The starting design was a 112-residue nanobody (VHH) directed at 6-carboxy-5,6,7,8-tetrahydropterin synthase from Jeotgalicoccus, and it was modelled lying against a helix of the enzyme and the loop that follows it. Every structure and binding effect described here was computed, and none was measured. Residues are numbered sequentially along each chain shown, not by an antibody scheme.

Target sequence: MNINDVKPPAEFKYFEEQVTIHKHFSFICDNRIFFSNTAFKDLKNHHYSFSIEISSPVNALGLATDFHLIDKIYDEEIGIKLDNCLLNETLPEMNTTAENISYWLFEELSARLPENDVLLKVTLYENPRQGVTITKQMTLHKFT

Starting nanobody: EVQLVESGGGLVQAGGSLRLSCVASGITYDLPMMAWYRQPPGNERDWVATIGPFTILYADSVKGRFTVSRDNAKNTLYLQMNSLEPEDTATYYCWDKLLGIWGQGTLVTVSS

Computed backbone of the complex, before any changes:
């Protein structure tokens, strides 16, 4: 049998639950990070990467959320503020630490995902050896 | 426990305006992500607008006509609806994205 001879199955759906889908992104940017009003570190042409985990329902065709939709959200609405940017200029007025960037990524991605997709986790790697994770539970602010 | 209660729906002529309110009780988070959805009679629920910590997003069908806002002192989410059309007729729901809870809905009817 050649792959070109393959026909649609009689039944598309076998697994009827949620799955966790994963995506990984990277960007190169400039960033000034402050340790006090006068102490700072400059990162030039710095490579960040991050991973996301999304809980997504499997539809009647056996498909979770289309990875291309997630790529489009990143490319058109989020990555344009990160890649080849000065983060201090393009992100909210904040100290652009890995912690704050991770939170910003979490909220911006979560706002744009389809209703039935739940963003579970963002992990931003400042470099290959260290990173920061923001989970959905951490963003449930119960500060009173 | 968090509860969401919508109000402000009613009958309005095409071209008119309404302001919907969603009063939230038991809210304990500082930067809520909330949304408006609507369900036209006999149809699926459609997303209308989302307000989050950094940005506000609108469905294409309501851009320029609807404005979402919030007053954190009153724990209230608003939807200002201008230039209403018969196609805007629906039950409008507020929704807390983080907790996944819905209000009971408020009916908006736009007559031609």
């Amino acid at each position: 049998m050649n792959i070109n001879d393959v026909k649609p199955p009689a039944e598309f759906k076998y697994f009827e639950e949620q799955v966790t889908i994963h995506k990984h992104f990277s960007f190169i940017c400039d960033n000034r990070i402050f340790f006090s009003n006068t102490a700072f570190k400059d990162l030039k042409n710095h490579h960040y990467s991050f991973s996301i985990e999304i809980s997504s329902p499997v539809n009647a065709l056996g498909l979770a959320t289309d990875f291309h939709l997630i790529d489009k959200i990143y490319d058109e609405e989020i990555g344009i503020k990160l890649d080849n940017c000065l983060l201090n200029e393009t992100l909210p007025e904040m100290n652009t630490t890995a912690e704050n960037i991770s939170y910003w990524l979490f909220e911006e991605l979560s706002a744009r995902l389809p209703e039935n997709d739940v963003l579970l986790k963002v992990t931003l790697y400042e470099n290959p050896r260290q990173g920061v994770t923001i989970t959905k539970q951490m963003t449930l602010h119960k500060f009173t | 426990e968090v509860q969401l209660v919508e109000s402000g729906g009613g009958l309005v002529q095409a071209g008119g305006s309404l302001r919907l309110s969603c009063v939230a009780s038991g809210i304990t988070y500082d930067l809520p992500m909330m949304a408006w959805y609507r369900q036209p009679p006999g149809n699926e629920r459609d997303w209308v607008a989302t307000i989050g910590p950094f940005t506000i997003l609108y469905a294409d069908s309501v851009k320029g006509r609807f404005t979402v806002s919030r007053d954190n002192a009153k724990n209230t989410l608003y939807l200002q609806m201008n230039s209403l059309e018969p196609e805007d007729t629906a039950t409008y729901y507020c929704w807390d994205k983080l907790l996944g809870i819905w209000g009971q809905g408020t009916l908006v009817t736009v007559s031609s």

In the binder's CDR1, Tyr29, Leu31 and Met33 rested against target His141, Tyr103 and the helix around Ser110, respectively. In CDR2, Pro53 met target Glu107, Phe54 lay among Pro92, Tyr103, Trp104 and Glu107, and Leu57 covered Ala111 and Arg112. Framework Tyr37 and CDR3 Trp95 packed against target Glu115. Also in CDR3, Lys97 hydrogen-bonded to the target backbone at Ser110 and Leu113, while Leu98 and Leu99 leaned on target Leu140. Each trial mutated the best nanobody so far, called the current lead, and was compared with it.

Trial 1 changed Leu31 to Gln in CDR1 and was predicted to be advantageous. Leucine had packed against target Tyr103, whereas glutamine made no lasting contact. Losing a contact does not explain a gain, although a polar amide may suit a position open to solvent. Gln31 was carried forward.

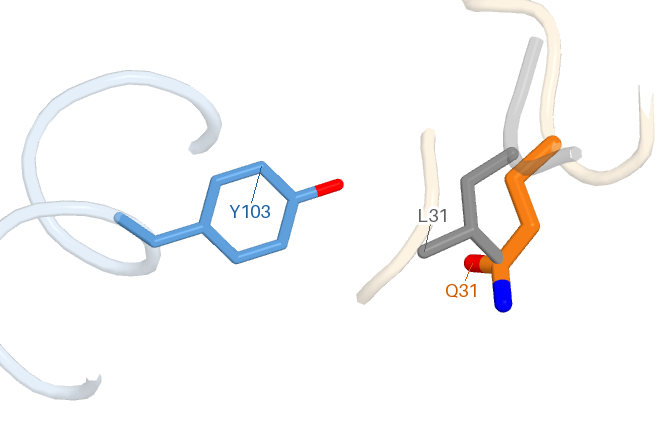
Leu31 to Gln beside target Tyr103, with the old side chain in gray, the new one in orange and target residues in blue. In every panel, a dashed line is a polar contact in that particular model; the text goes by what most predictions agree on, which may be fewer bonds.

Trial 2, Leu57 to Asp in CDR2, was predicted to be severely damaging. Leucine had lain across target Ala111 and Arg112, and the variant could not be placed on the target with confidence. Short, charged aspartate probably could not replace that nonpolar cover.

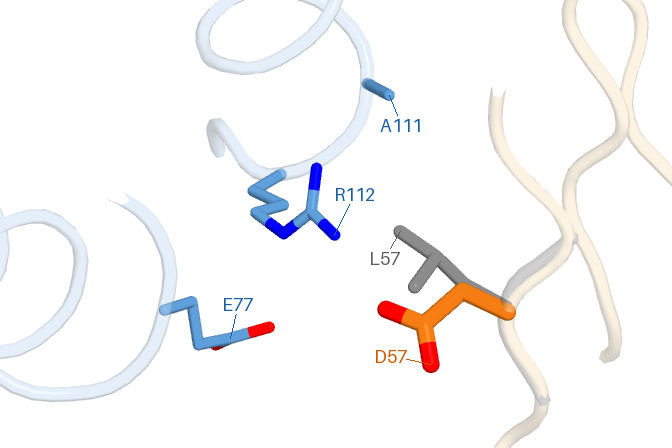
Leu57 to Asp near target Glu77, Ala111 and Arg112, with the variant laid onto the earlier design's pose.

In trial 3, Phe54 to Val in CDR2 brought a large predicted loss. The ring had spanned target Pro92, Tyr103, Trp104 and Glu107, and with valine no reliable binding arrangement emerged. Valine is also hydrophobic, so the patch seemed to need phenylalanine's size and shape as well.

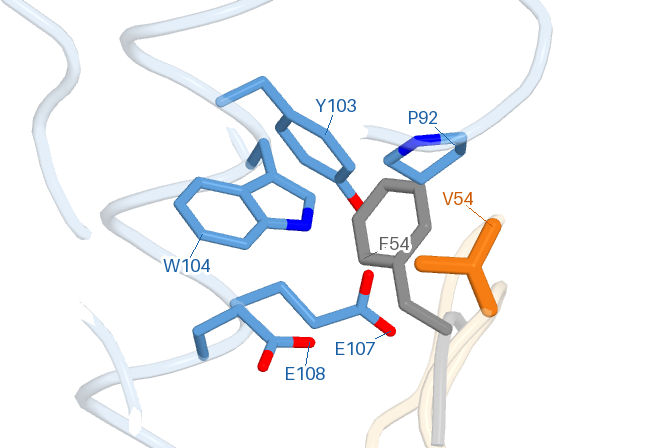
Phe54 to Val among target Pro92, Tyr103, Trp104, Glu107 and Glu108.

Trial 4 combined Ile27 to Phe in CDR1 with Phe54 to Ile and was predicted to be very harmful. Neither residue at position 27 held a contact. Ile54 packed against target Trp104 and Glu107, with a backbone hydrogen bond to the latter, but did not reach Pro92 or Tyr103. Binder Leu99 picked up packing on target Leu140. Poorer coverage at position 54 was a plausible cause, though the two mutations were not separated.

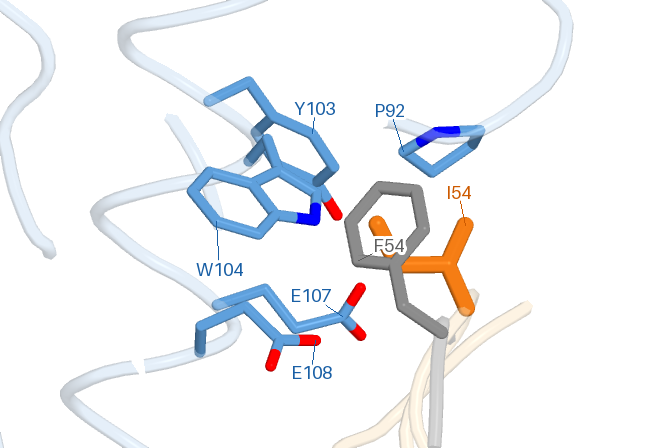
Phe54 to Ile among target Pro92, Tyr103, Trp104, Glu107 and Glu108.

Trial 5 paired Leu57 to Tyr with Lys97 to His in CDR3, for a heavy predicted loss. The variant's position on the target was uncertain. Histidine is shorter than lysine and usually neutral, so it may have failed to bond to the target backbone at Ser110 and Leu113. Tyrosine may equally have been too bulky over target Ala111 and Arg112.

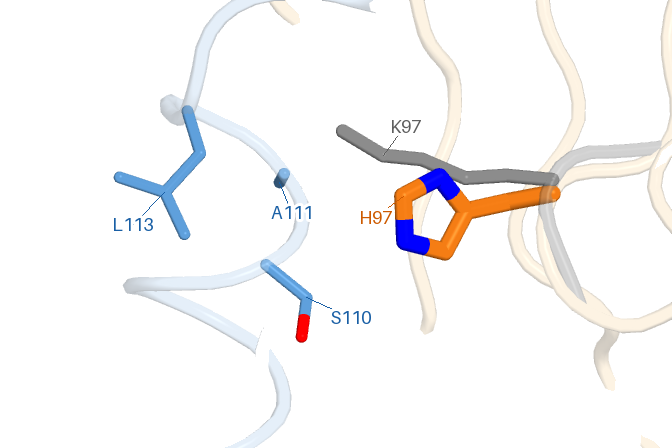
Lys97 to His near target Ser110, Ala111 and Leu113, with the variant laid onto the earlier design's pose.

Trial 6, Tyr29 to Val in CDR1, was predicted to be tolerated, with essentially no change. In the current lead the tyrosine no longer had a stable contact, and valine only grazed target His141. Neither appeared to contribute much, and Tyr29 stayed.

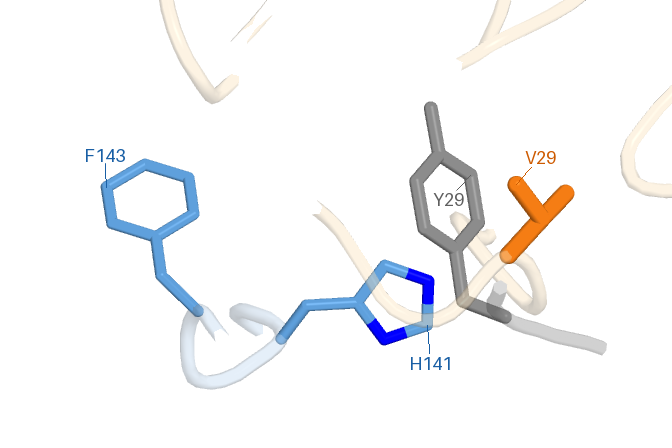
Tyr29 to Val near target His141 and Phe143.

Trial 7 introduced Thr50 to Ser in CDR2 and Leu98 to Ile in CDR3, together predicted to be strongly damaging. Thr50 had brushed target Ala111 and Leu98 had packed against Leu140, but the variant yielded no dependable model of the complex. Removing a methyl group and moving a branch are modest changes, and which mattered more remained unclear.

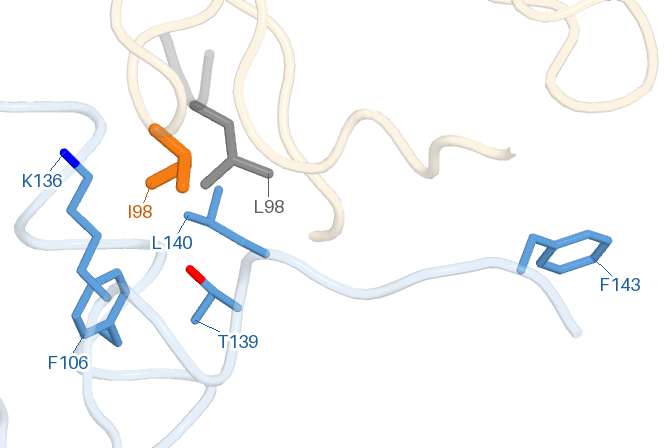
Leu98 to Ile near target Phe106, Lys136, Thr139, Leu140 and Phe143.

In trial 8, Gly52 to Thr in CDR2 was predicted to be helpful. Glycine had made no persistent contact, while threonine hydrogen-bonded to target Glu108. A small hydroxyl side chain suits an exposed carboxylate, and this bond probably contributed, although the nanobody also shifted on the target. Thr52 joined Gln31 in the current lead, where Thr50 now packed against target Ala111 and Leu98 against target Lys136.

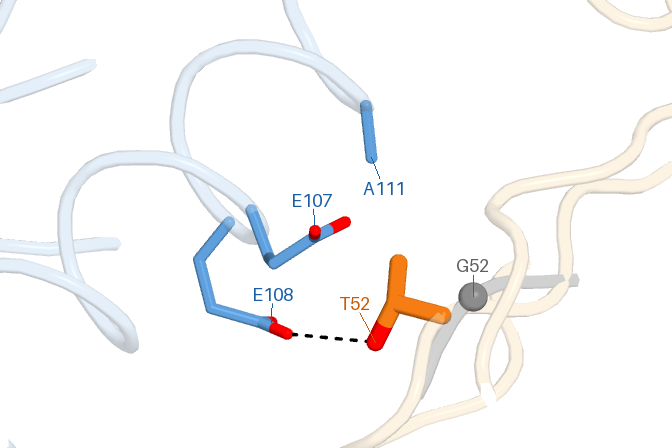
Gly52 to Thr beside target Glu107, Glu108 and Ala111.

Trial 9, Leu57 to Arg, produced a predicted loss. Like leucine, arginine packed against target Arg112, but it brought a positive charge close to another, and repulsion may have added to the cost of replacing leucine. Binder Thr50 also lost target Ala111. New contacts, from binder Thr55 to target Glu108 and from Leu98 to target Leu140, did not compensate.

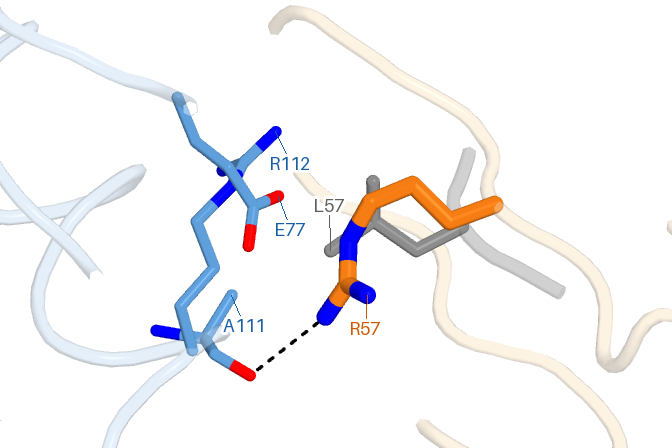
Leu57 to Arg near target Glu77, Ala111 and Arg112.

Trial 10 reverted Gln31 to Leu and was predicted to be highly damaging. Neither side chain stayed in touch with the target. Elsewhere, binder Leu98 gained target Leu140 and Thr50 lost target Ala111. These contacts hardly account for so large an effect, but the result agreed with trial 1 in favoring glutamine, perhaps through its influence on the CDR1 loop.

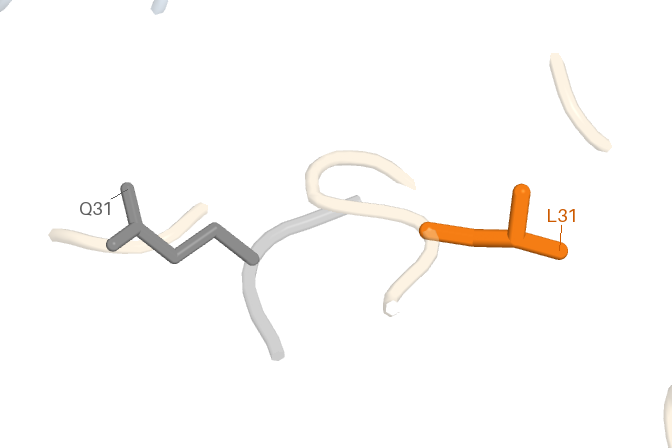
Gln31 to Leu, with the old binder laid onto the new pose and no target residue close enough to be drawn.

Trial 11 tested Leu98 to Ile alone, and it was predicted to be harmful. Leucine had packed against target Lys136 and made a backbone hydrogen bond to it. Isoleucine packed against Lys136 and Leu140 but lacked the bond, and binder Thr50 came away from target Ala111. The different side-chain shape may have altered how CDR3 was seated.

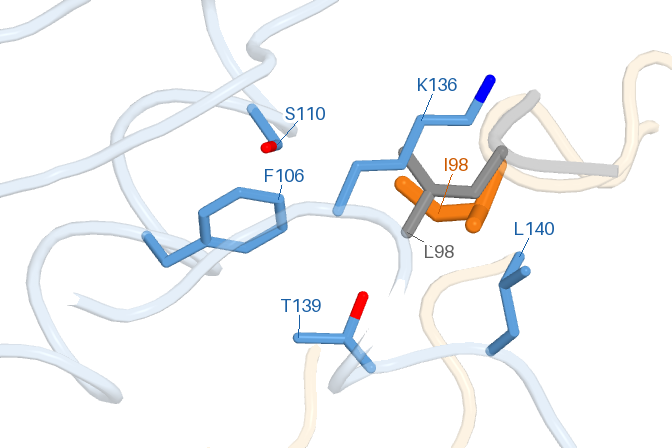
Leu98 to Ile near target Phe106, Ser110, Lys136, Thr139 and Leu140.

Trial 12 made Leu57 to Asp again, now with Thr52 present, and gave a large predicted loss. Aspartate replaced leucine's packing on target Arg112 with a salt bridge. Binder Thr55 gained a hydrogen bond to target Glu108, while Thr50 lost target Ala111. Since both charges had fared poorly here, nonpolar contact with the arginine's long side chain seemed more valuable than pairing with its charged tip.

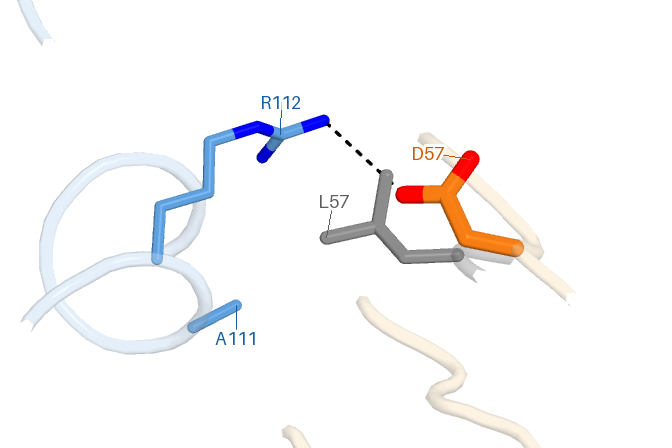
Leu57 to Asp beside target Ala111 and Arg112.

In trial 13, Thr52 to Ile was predicted to be damaging. Isoleucine packed against target Glu107, Glu108 and Ala111 but could not make threonine's hydrogen bond to Glu108, and binder Phe54 lost its contact with that glutamate. Both side chains branch at the beta carbon, so the comparison suggested that the hydroxyl, or the smaller size, mattered more than added packing.

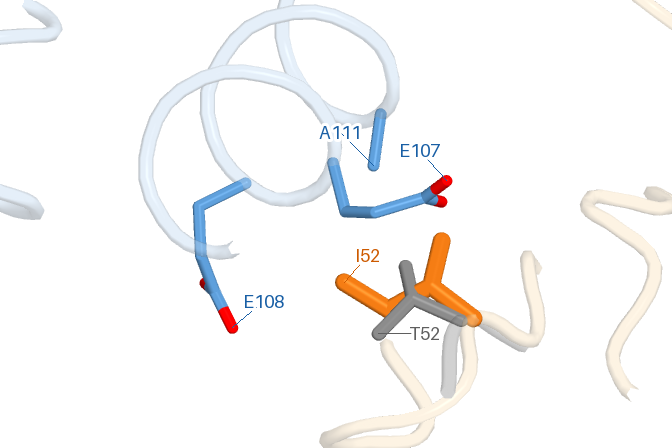
Thr52 to Ile beside target Glu107, Glu108 and Ala111.

Trial 14, Leu98 to Phe, led to a predicted loss. The new residue kept leucine's packing and backbone hydrogen bond with target Lys136 and also reached Phe106 and Ser110. However, binder Arg45 lost a salt bridge to target Glu115, and Thr50 lost target Ala111. The larger ring may have gained local contacts at the expense of fit elsewhere.

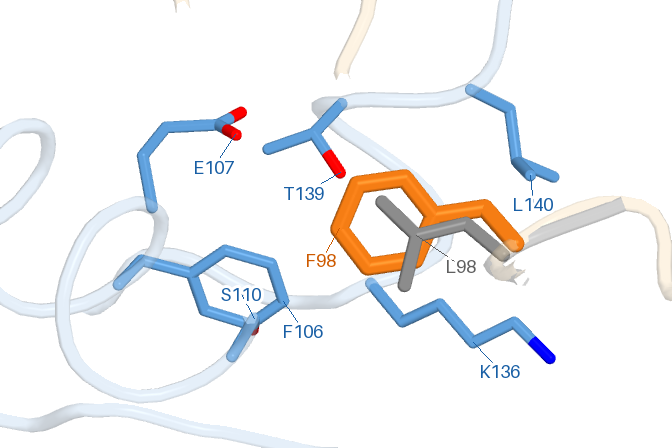
Leu98 to Phe among target Phe106, Glu107, Ser110, Lys136, Thr139 and Leu140.

Trial 15 combined Pro32 to Val in CDR1 with Asp96 to Leu in CDR3 and was predicted to be harmless, leaving the design about level. Neither original residue had engaged the target. Both replacements packed against target Phe143, as did binder Leu98. Such nonpolar contacts suit an aromatic ring, yet they brought no evident net benefit, and the pair was not kept.

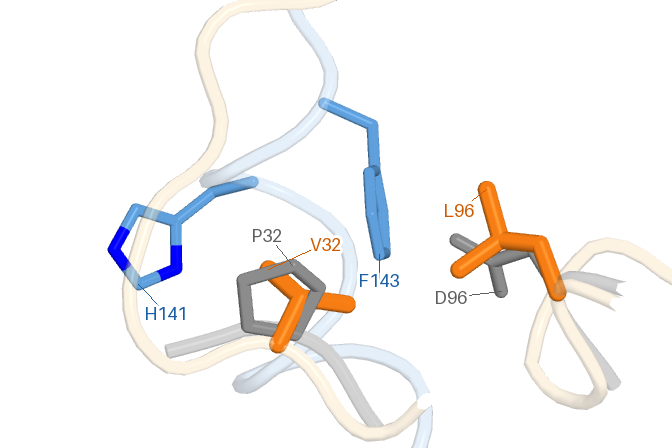
Pro32 to Val and Asp96 to Leu near target His141 and Phe143.

Trial 16 made Tyr29 to Arg and Thr55 to Ser in CDR2, for a predicted gain. Where tyrosine had held no contact, Arg29 packed against target Leu140 and Lys142 and formed a backbone-to-backbone hydrogen bond with Lys142. Thr55 had only skimmed target Glu108 and Arg112, whereas Ser55 hydrogen-bonded to Glu108. A long side chain along the target's tail and another hydroxyl at the glutamate could each have helped, but neither was tested alone. Both entered the current lead.

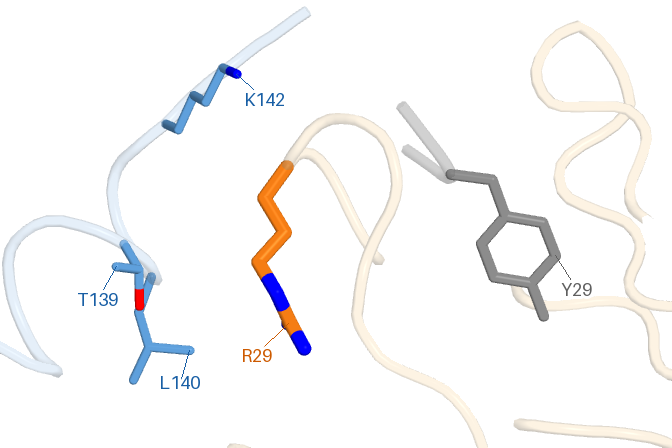
Tyr29 to Arg near target Thr139, Leu140 and Lys142, with the old binder laid onto the new pose.

Trial 17, Leu98 to Val, was predicted to be harmful. Valine packed against target Lys136 and Leu140 but lacked leucine's backbone hydrogen bond to Lys136. Binder Arg29 exchanged its packing on target Leu140 for a salt bridge to Glu107. Phenylalanine had kept the backbone bond and still fallen short, so leucine's overall shape seemed a better explanation than that bond alone.

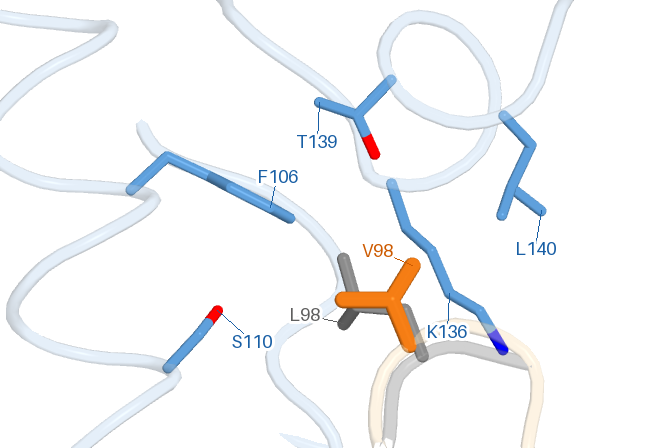
Leu98 to Val near target Phe106, Ser110, Lys136, Thr139 and Leu140.

Trial 18 paired Phe54 to His with Trp95 to Tyr in CDR3 and was predicted to be severely damaging. His54 kept target Pro92 and hydrogen-bonded to Glu107, but gave up the packing on Tyr103, Trp104, Glu107 and Glu108. Tyr95 scarcely reached target Glu115, against which tryptophan had rested. Binder Lys97 lost its bonds to the target backbone at Pro114 and Asp117. Binder Met33, Lys97 and Trp102 gained packing on target Glu107, Ala111 and Glu115, respectively, without making up the loss. Either smaller ring could have been responsible.

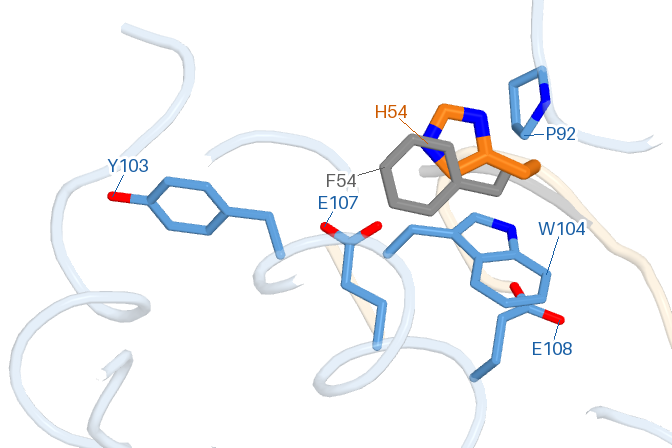
Phe54 to His among target Pro92, Tyr103, Trp104, Glu107 and Glu108.

The best design overall came from trial 16 and carried Tyr29 to Arg, Leu31 to Gln, Gly52 to Thr and Thr55 to Ser. It showed a large predicted gain over the start, with a confidently modelled interface.

Final nanobody: EVQLVESGGGLVQAGGSLRLSCVASGITRDQPMMAWYRQPPGNERDWVATITPFSILYADSVKGRFTVSRDNAKNTLYLQMNSLEPEDTATYYCWDKLLGIWGQGTLVTVSS

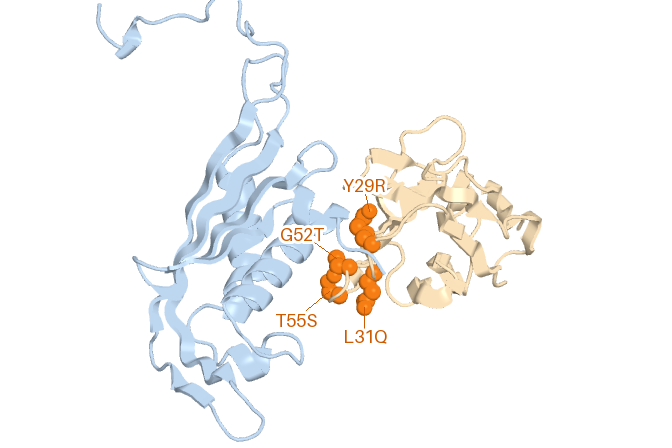
The whole final complex, with the target in pale blue, the binder in pale orange and side chains that differ from the start as orange spheres.

Against this target, the predictions favored a broad nonpolar ring at binder position 54, covering target Pro92, Tyr103 and Trp104, and leucine at 57, against target Arg112. They favored small hydroxyl side chains facing target Glu108, clearly at 52 and possibly at 55. In CDR3 they favored leucine at 98, beside target Lys136. Trp95 against target Glu115 and Lys97 at the backbone of target Leu113, Pro114 and Asp117 also appeared worth keeping, though each was changed only within a pair. In CDR1, glutamine was preferred to leucine at 31, and the best design laid residues 28 to 30, including Arg29, along the target's tail from Leu140 to Thr144. The predictions argued against smaller side chains at 54, either charge at 57, isoleucine at 52, and beta-branched or aromatic replacements at 98, even when these added packing or a salt bridge.